# Changing a minibinder against an LppP/LprE family lipoprotein

The target is an LppP/LprE family lipoprotein from an unclassified Curtobacterium, or possibly one domain of it.

Target sequence: MPAPSGLPEARWDASHATTTIFDPCAALSSVVVPIEGATASSPYAILLFHDGRYLGTATKEQYGFFPQTSRTSDATIAVTYTYPRAGETDAAASGRSEATFTWDASAGRVVMRGDVPPQG

Starting binder, the first lead: QRKRKMKEFILNLLKQLIEIKKEPNFSKESAKEQIQFNAIILEIAKKQGIFDEKMKKIFKEFKKDLEKFLKQ

Folding the sequences together gives this model.
């Protein structure tokens, strides 16, 4: 997996990966990985897996702030992103974007619904 | 049973990653990215309590091969 866009020297921090909703029996699973030396606004990768297969990151861009992930069904993971609205500090960030990622077995790929954070 | 399924999941993933390394377009950049990704997969195996001697050997050999590739 490539380094995050805009941070070509960053390294992903495997030791702090979040695996809490990873389920080998489910159609879709995720792992959240920070970069080394992460701050609140540092990018997080959401890795997606199906049946022993790595599918890539959930989005082409990686967004700052820890994404809240939850399983809503065997095939669907919901993500709540946090972002600072205009004029907000990182500590006061109140922007939220909601997305779902679903393994679509007939298409053989993940389908995203909802929104990602606005580009800054 | 869940633990056995998790082992199968990780082992199958490692097999696929080994096959990707054999592709003719596999580059030094691909190898650098793969080393980081393998560290993530290793951490999953450890956190799920399924890291054993078979996996340790596979991860060790794969890391050695990738590092050798980078030094060519």
């Amino acid at each position: 997996m490539p380094a995050p866009s805009g941070l070509p020297e960053a390294r992903w921090d495997a030791s702090h990966a979040t695996t809490t909703i990873f389920d080998p029996c489910a159609a879709l699973s995720s792992v959240v990985v920070p970069i080394e030396g992460a701050t609140a606004s540092s990018p997080y990768a959401i890795l997606l897996f199906h049946d022993g297969r790595y599918l890539g990151t959930a989005t082409k861009e990686q967004y700052g702030f820890f994404p809240q992930t939850s399983r809503t069904s065997d095939a669907t993971i919901a993500v709540t992103y946090t972002y600072p609205r205009a004029g907000e500090t990182d500590a006061a960030a109140s922007g939220r974007s909601e997305a779902t990622f679903t393994w679509d077995a007939s298409a053989g790929r993940v389908v995203m619904r909802g929104d990602v954070p606005p580009q800054g | 049973q869940r633990k056995r399924k998790m082992k199968e999941f990780i082992l199958n993933l490692l097999k696929q990653l080994i096959e990707i390394k054999k592709e003719p377009n596999f580059s030094k950049e691909s190898a650098k990215e793969q080393i980081q990704f393998n560290a993530i997969i290793l951490e999953i195996a450890k956190k799920q309590g399924i890291f054993d001697e078979k996996m340790k050997k596979i991860f060790k050999e794969f890391k050695k091969d990738l590092e050798k590739f980078l030094k060519q």

All structures and outcomes here are computed predictions, and none has been tested at the bench.

1. Which better describes the E43F mutant: a stronger predicted binder than the current lead, or a weaker one? A weaker one. The binder's Glu43, on helix 2, rests against the target's loop residues Ala14 and Ser15. With phenylalanine there, the binder cannot be placed on the target with confidence. A rigid, greasy ring may suit this small, partly polar patch less well than a flexible acid. Glu43 stays.

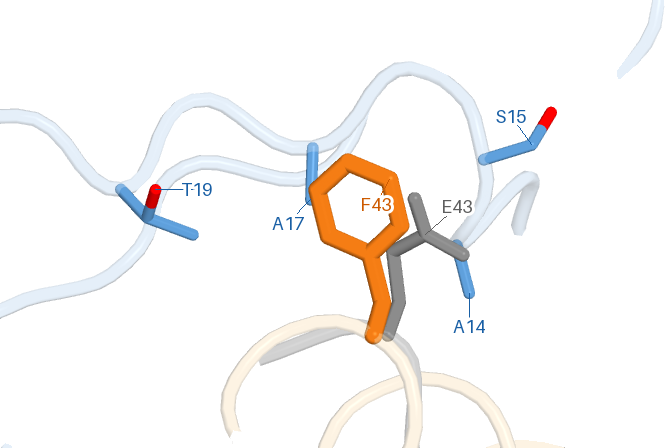
E43F is shown near the target's Ala14, Ser15, Ala17 and Thr19, with the old side chain gray, the new one orange and target residues blue. Here and below, any dashes link polar atoms that lie close in one sampled model; the text goes by what most predictions agree on, which may be fewer bonds.

2. Is the I41S mutant predicted to bind more tightly than the current lead? No, less tightly. The binder's Ile41, on helix 2, leans on Phe49 in a target strand, whereas serine makes no lasting contact. The binder's Lys47 gains the target's Thr19, but its Phe9 loses the target's Pro24, Phe49 and Asp51. A small polar group probably leaves the aromatic patch poorly covered, and Ile41 stays.

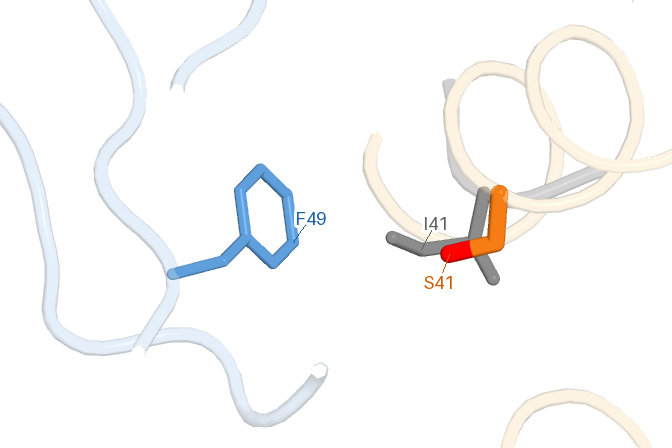
I41S is shown beside the target's Phe49.

3. Does M55V hurt or help predicted binding? It helps. Position 55 lies on the binder's helix 3, and neither methionine nor valine is in steady contact with the target. The gains appear on helix 1, where the binder's Asn12 now meets the target's Gly52 and its Gln16 hydrogen-bonds to the backbone of the target's Tyr54. Valine may alter how the helices settle together, though the contacts do not show how. This mutant becomes the current lead.

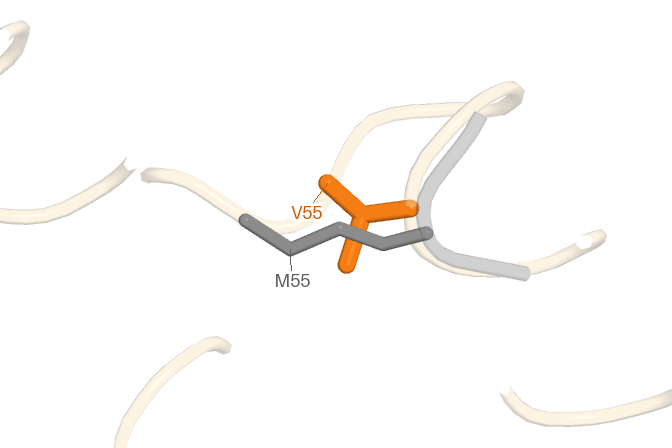
M55V is shown with no target residue close enough to draw.

4. Does F37A+I40P improve predicted affinity? No, it drops sharply. Both positions are on the binder's helix 2, where Phe37 covers the target's Met1, Leu47, Phe49 and Tyr54, and Ile40 fits against the target's Met1, Ala14, Val33 and Leu47. The mutant has no reliable binding pose. Alanine removes much hydrophobic surface and proline tends to break a helix, so either could be responsible. Neither change is kept.

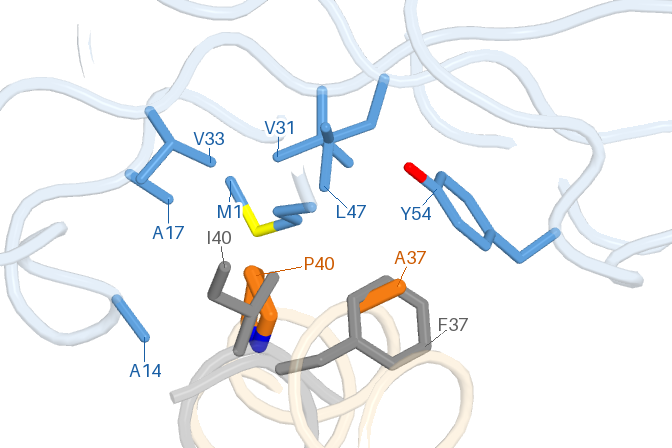
F37A+I40P is shown among the target's Met1, Ala14, Val33, Leu47 and Tyr54.

5. Is the F9L+L13F mutant expected to be a stronger binder than the current lead, or a weaker one? A weaker one. On the binder's helix 1, Phe9 spans the target's Phe22, Pro24, Phe49, Asp51 and Gly52, while leucine reaches only Gly52. The binder's Leu13 lies against the target's Phe49, Gly52, Arg53 and Tyr54, with a backbone hydrogen bond to Gly52, while phenylalanine holds none of these. The binder's Asn12 and Gln16 lose contacts too. The swap preserves composition, so where the ring sits seems to matter. The lead is unchanged.

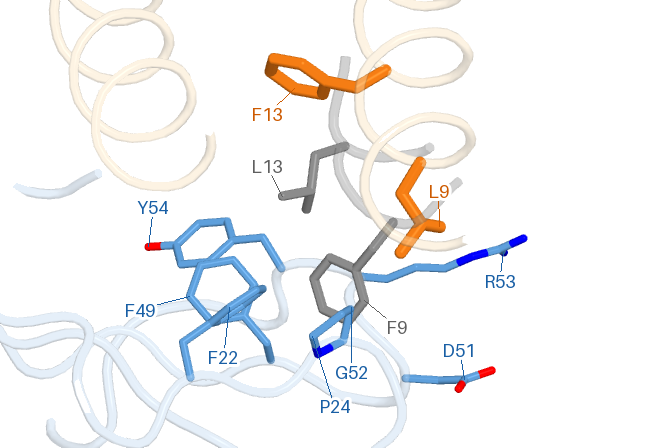
F9L+L13F is shown with the target's Phe22, Pro24, Phe49 and Asp51 through Tyr54.

6. Does the I40T+K47E mutant bind more tightly than the current lead in the prediction? No, far less tightly. In the lead, the binder's Ile40 fills the hydrophobic patch around the target's Val33 and Leu47, and its Lys47, further along helix 2, hydrogen-bonds to the backbone of the target's Ala17. The mutant yields no trustworthy pose. Threonine brings a hydroxyl into a greasy site, and glutamate cannot donate a hydrogen bond as lysine does. Their effects cannot be separated, and both are dropped.

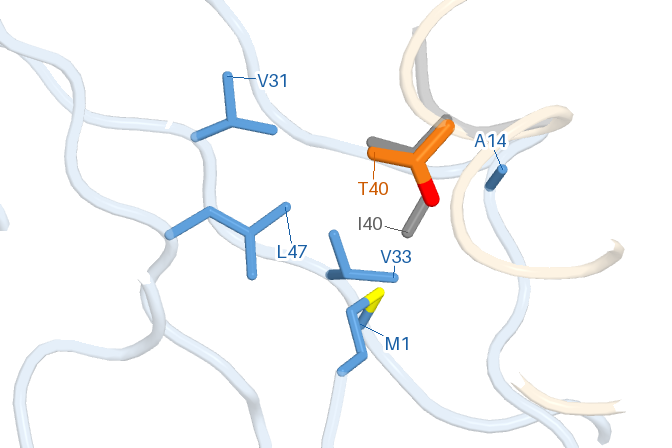
I40T is shown near the target's Met1, Ala14, Val31, Val33 and Leu47.

7. Is M6A+F37L predicted to hurt binding or help it? It helps greatly. The binder's Met6, on helix 1, touches the target's Phe22 and Pro24, and alanine keeps only Pro24. Of the target's Met1, Leu47, Phe49 and Tyr54, all met by the binder's Phe37, leucine keeps only Tyr54. Meanwhile the binder's Glu33 gains a backbone hydrogen bond to the target's Met1. The thinner contacts hardly explain so large a gain. Smaller side chains may let the helices seat better, but neither change can be credited alone. Both pass into the new lead.

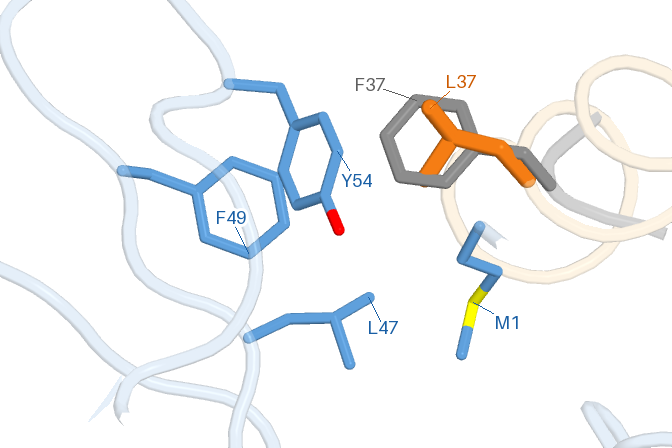
F37L is shown with the target's Met1, Leu47, Phe49 and Tyr54.

8. Does the modelled affinity improve with E33P? No, it falls steeply. The binder's Glu33, on helix 2, lies along the target's Met1 and Pro2 and shares a backbone hydrogen bond with Met1. With proline, no convincing pose remains. Proline lacks a backbone amide hydrogen and restricts the chain, so it probably distorts the helix where it meets the start of the target chain. Glu33 stays.

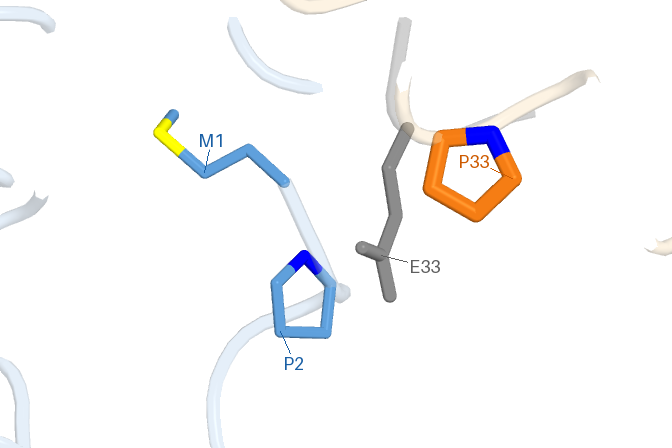
E33P is shown beside the target's Met1 and Pro2.

9. Does the prediction make the L13F mutant a stronger binder than the current lead, or a weaker one? A much weaker one. The binder's Leu13 nestles among the target's Phe49, Gly52, Arg53 and Tyr54. Phenylalanine touches only Gly52 and loses the backbone hydrogen bond to it. The binder's Asn12 shifts from the target's Gly52 to hydrogen-bond with Asp51, and its Ile41 picks up the target's Phe49, but its Phe9 loses the target's Pro24 and its Gln16 slips off the target's Tyr54. The ring appears too bulky for this spot, which may also account for part of the loss in mutant 5. Leu13 stays.

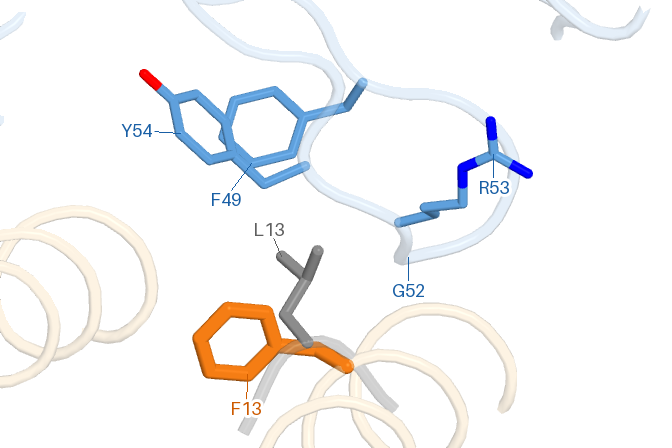
L13F is shown with the target's Phe49, Gly52, Arg53 and Tyr54.

10. Should the K47R mutant be expected to bind more tightly than the current lead? Yes, more tightly. The binder's Lys47 hydrogen-bonds to the backbone of the target's Ala17 and rests on Thr19 in the same loop. Arginine keeps both and adds a hydrogen bond to the backbone of the target's Ser15. Its broad guanidinium group can donate in several directions, which likely suits a loop with exposed carbonyl oxygens. K47R joins the lead.

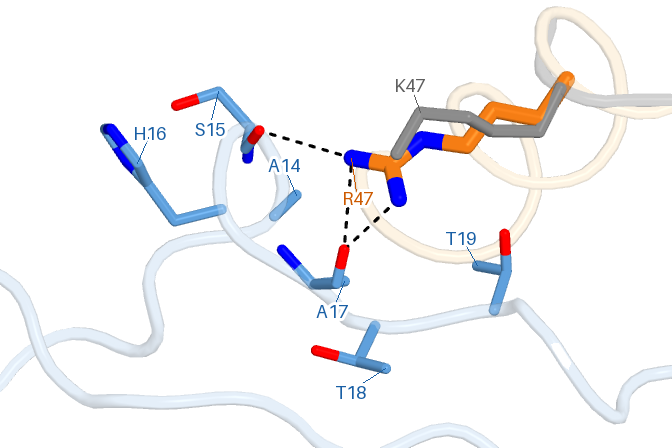
K47R is shown along the target loop from Ala14 to Thr19.

11. Does L17I hurt or help binding, as modelled? It hurts badly. Neither leucine nor isoleucine at this position on the binder's helix 1 has a stable contact with the target, yet the binder's Phe9 loses the target's Pro24, His50 and Asp51. Isoleucine branches closer to the backbone and may disturb the packing that positions the helix, though the contacts give no direct cause. Leu17 stays.

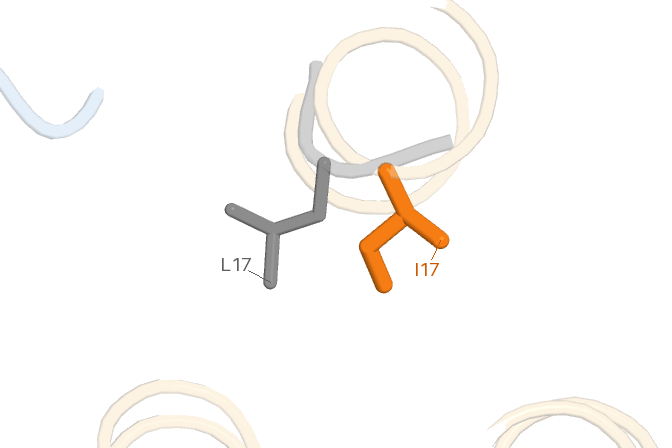
L17I is shown with no target residue near enough to appear.

12. Does L13Y+R47L raise the computed affinity? No, it drops a long way. Tyrosine at binder position 13 gives up leucine's hold on the target's Phe49 and Gly52 through Tyr54. Leucine at binder position 47 still touches the target's Thr19, but cannot make arginine's hydrogen bonds to Ser15 and Ala17. Helix 2 gains contacts with the target's Met1, Ser15 and Phe49, while helix 1 loses some with Pro24, His50 and Asp51. The result fits both a poor tolerance for rings at 13 and a preference for a donor at 47, without isolating either. Neither change is kept.

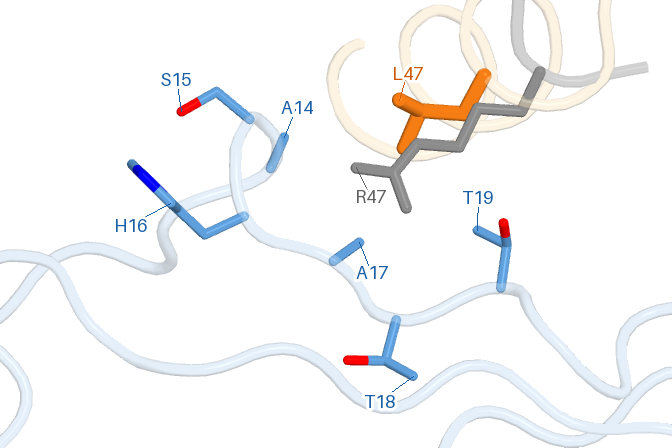
R47L is shown beside the target's loop residues Ala14 through Thr19.

13. Which describes the E33D mutant better: a stronger predicted binder than the current lead, or a weaker one? Neither; it is expected to bind about equally well. Aspartate at binder position 33 lies against the target's Met1 and Pro2, just as glutamate does. The charge is preserved and only a methylene is lost, so the extra reach seems unimportant. The lead keeps Glu33.

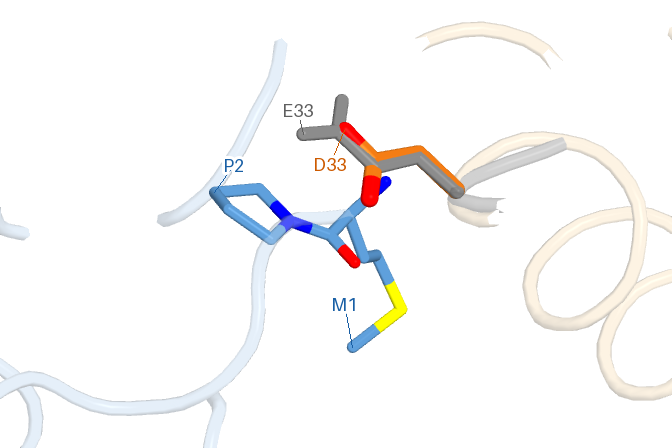
E33D is shown next to the target's Met1 and Pro2.

14. Is tighter binding than the current lead's predicted for the F62T mutant? No, it binds less tightly in the prediction. Position 62, on the binder's helix 3, makes no consistent target contact with either residue. Even so, the binder's Gln16 stops packing against the target's Arg53 and Tyr54. Replacing a large ring with a small polar side chain may loosen the binder's core and let helix 1 drift. Phe62 stays.

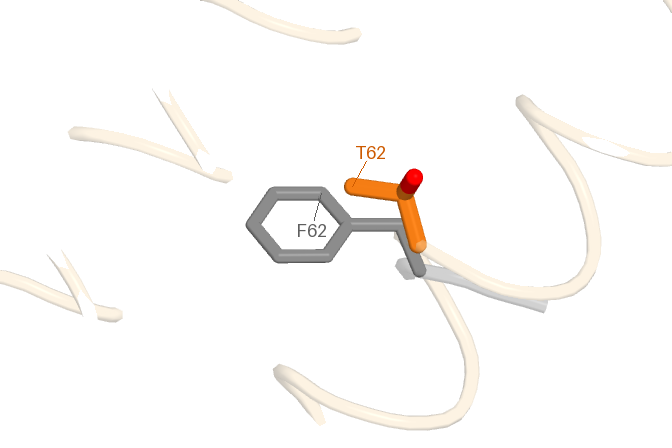
F62T is shown with no target residue within drawing range.

15. Is Q16M expected to hurt or help binding? It hurts a great deal. The binder's Gln16 lies against the target's strand residues Arg53 and Tyr54 and hydrogen-bonds to the Tyr54 backbone. Methionine is similar in size but has no amide, and it keeps no regular contact. The binder's Phe9, Asn12 and Leu13 also lose the target's His50, Gly52 and Phe49, respectively. The hydrogen bond probably helps hold the whole of helix 1 in register, and Gln16 stays.

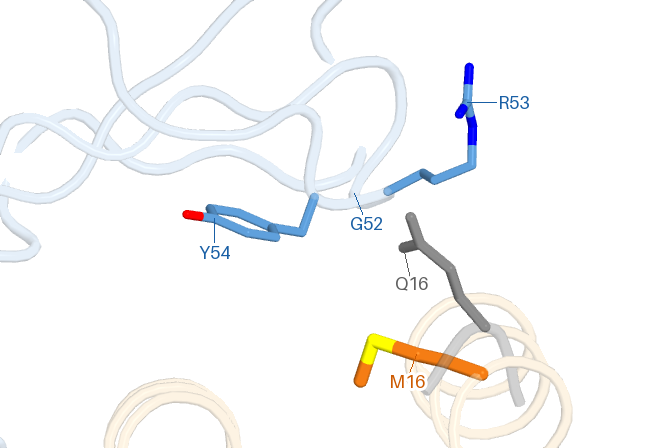
Q16M is shown with the target's Gly52, Arg53 and Tyr54.

16. Does E33V+L37V improve predicted affinity for the target? No, it falls heavily. Valine at binder position 33 touches the target's Leu7 in place of Met1 and Pro2, while valine at 37 keeps leucine's contact with the target's Tyr54. The binder's Glu43 gains the target's Ser15, but its Gln36 loses both packing and a backbone hydrogen bond at the target's Trp12, and its Ile40 loses the target's Met1. Valine is a poor helix former, so the pair may unsettle helix 2, with the share of each unknown. Both are discarded.

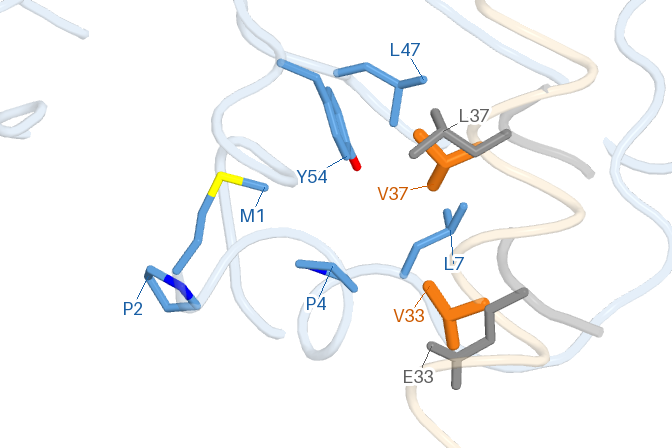
E33V+L37V is shown with the target's Met1, Pro2, Pro4, Leu7, Leu47 and Tyr54.

17. Is the I44L mutant modelled as a stronger binder than the current lead, or a weaker one? Neither; the two come out roughly level. The binder's Ile44, on helix 2, contacts the target's Phe22, Val31 and Phe49. Leucine keeps Phe22 and exchanges the others for the target's Thr19. This largely hydrophobic area seems to accept either shape, and the lead keeps Ile44.

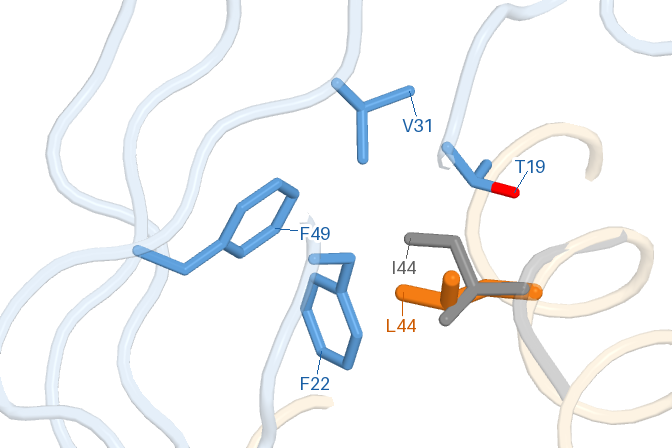
I44L is shown among the target's Thr19, Phe22, Val31 and Phe49.

The best design overall is mutant 10, which carries M6A+F37L+K47R+M55V. It is predicted to bind far better than the starting binder, with a confidently modelled interface.

Final sequence: QRKRKAKEFILNLLKQLIEIKKEPNFSKESAKEQIQLNAIILEIAKRQGIFDEKVKKIFKEFKKDLEKFLKQ

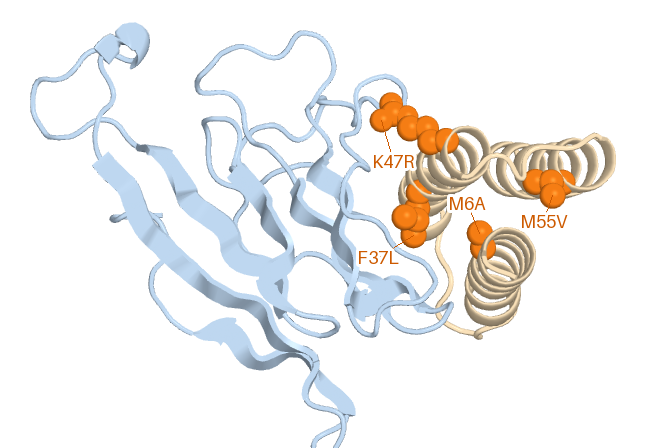
The whole final complex is shown with the target pale blue, the binder pale orange and the side chains that differ from the start as orange spheres.

The predictions favor a binder that covers the target's hydrophobic strand residues and hydrogen-bonds to the backbone around them. On binder helix 1, they favor phenylalanine at 9 spanning the target's Phe22, Pro24 and Phe49, leucine at 13 against the target's Gly52 through Tyr54, and glutamine at 16 bonding to the Tyr54 backbone.

On binder helix 2, they favor aliphatic side chains at 40, 41 and 44, near the target's Val33, Leu47, Phe49 and Phe22, with isoleucine or leucine serving at 44. Arginine is preferred at 47 for the backbone of the target's Ser15 and Ala17, and either acid serves at 33 beside the target's Met1 and Pro2. Ala6 and Leu37 are favored as a pair. Away from the interface, the binder's Leu17, Val55 and Phe62 all do better than the alternatives tried.

The predictions count against rings at binder positions 13 and 43, proline in helix 2, serine at 41, the paired valines at 33 and 37, and changes that remove the side-chain hydrogen bonds at 16 or 47.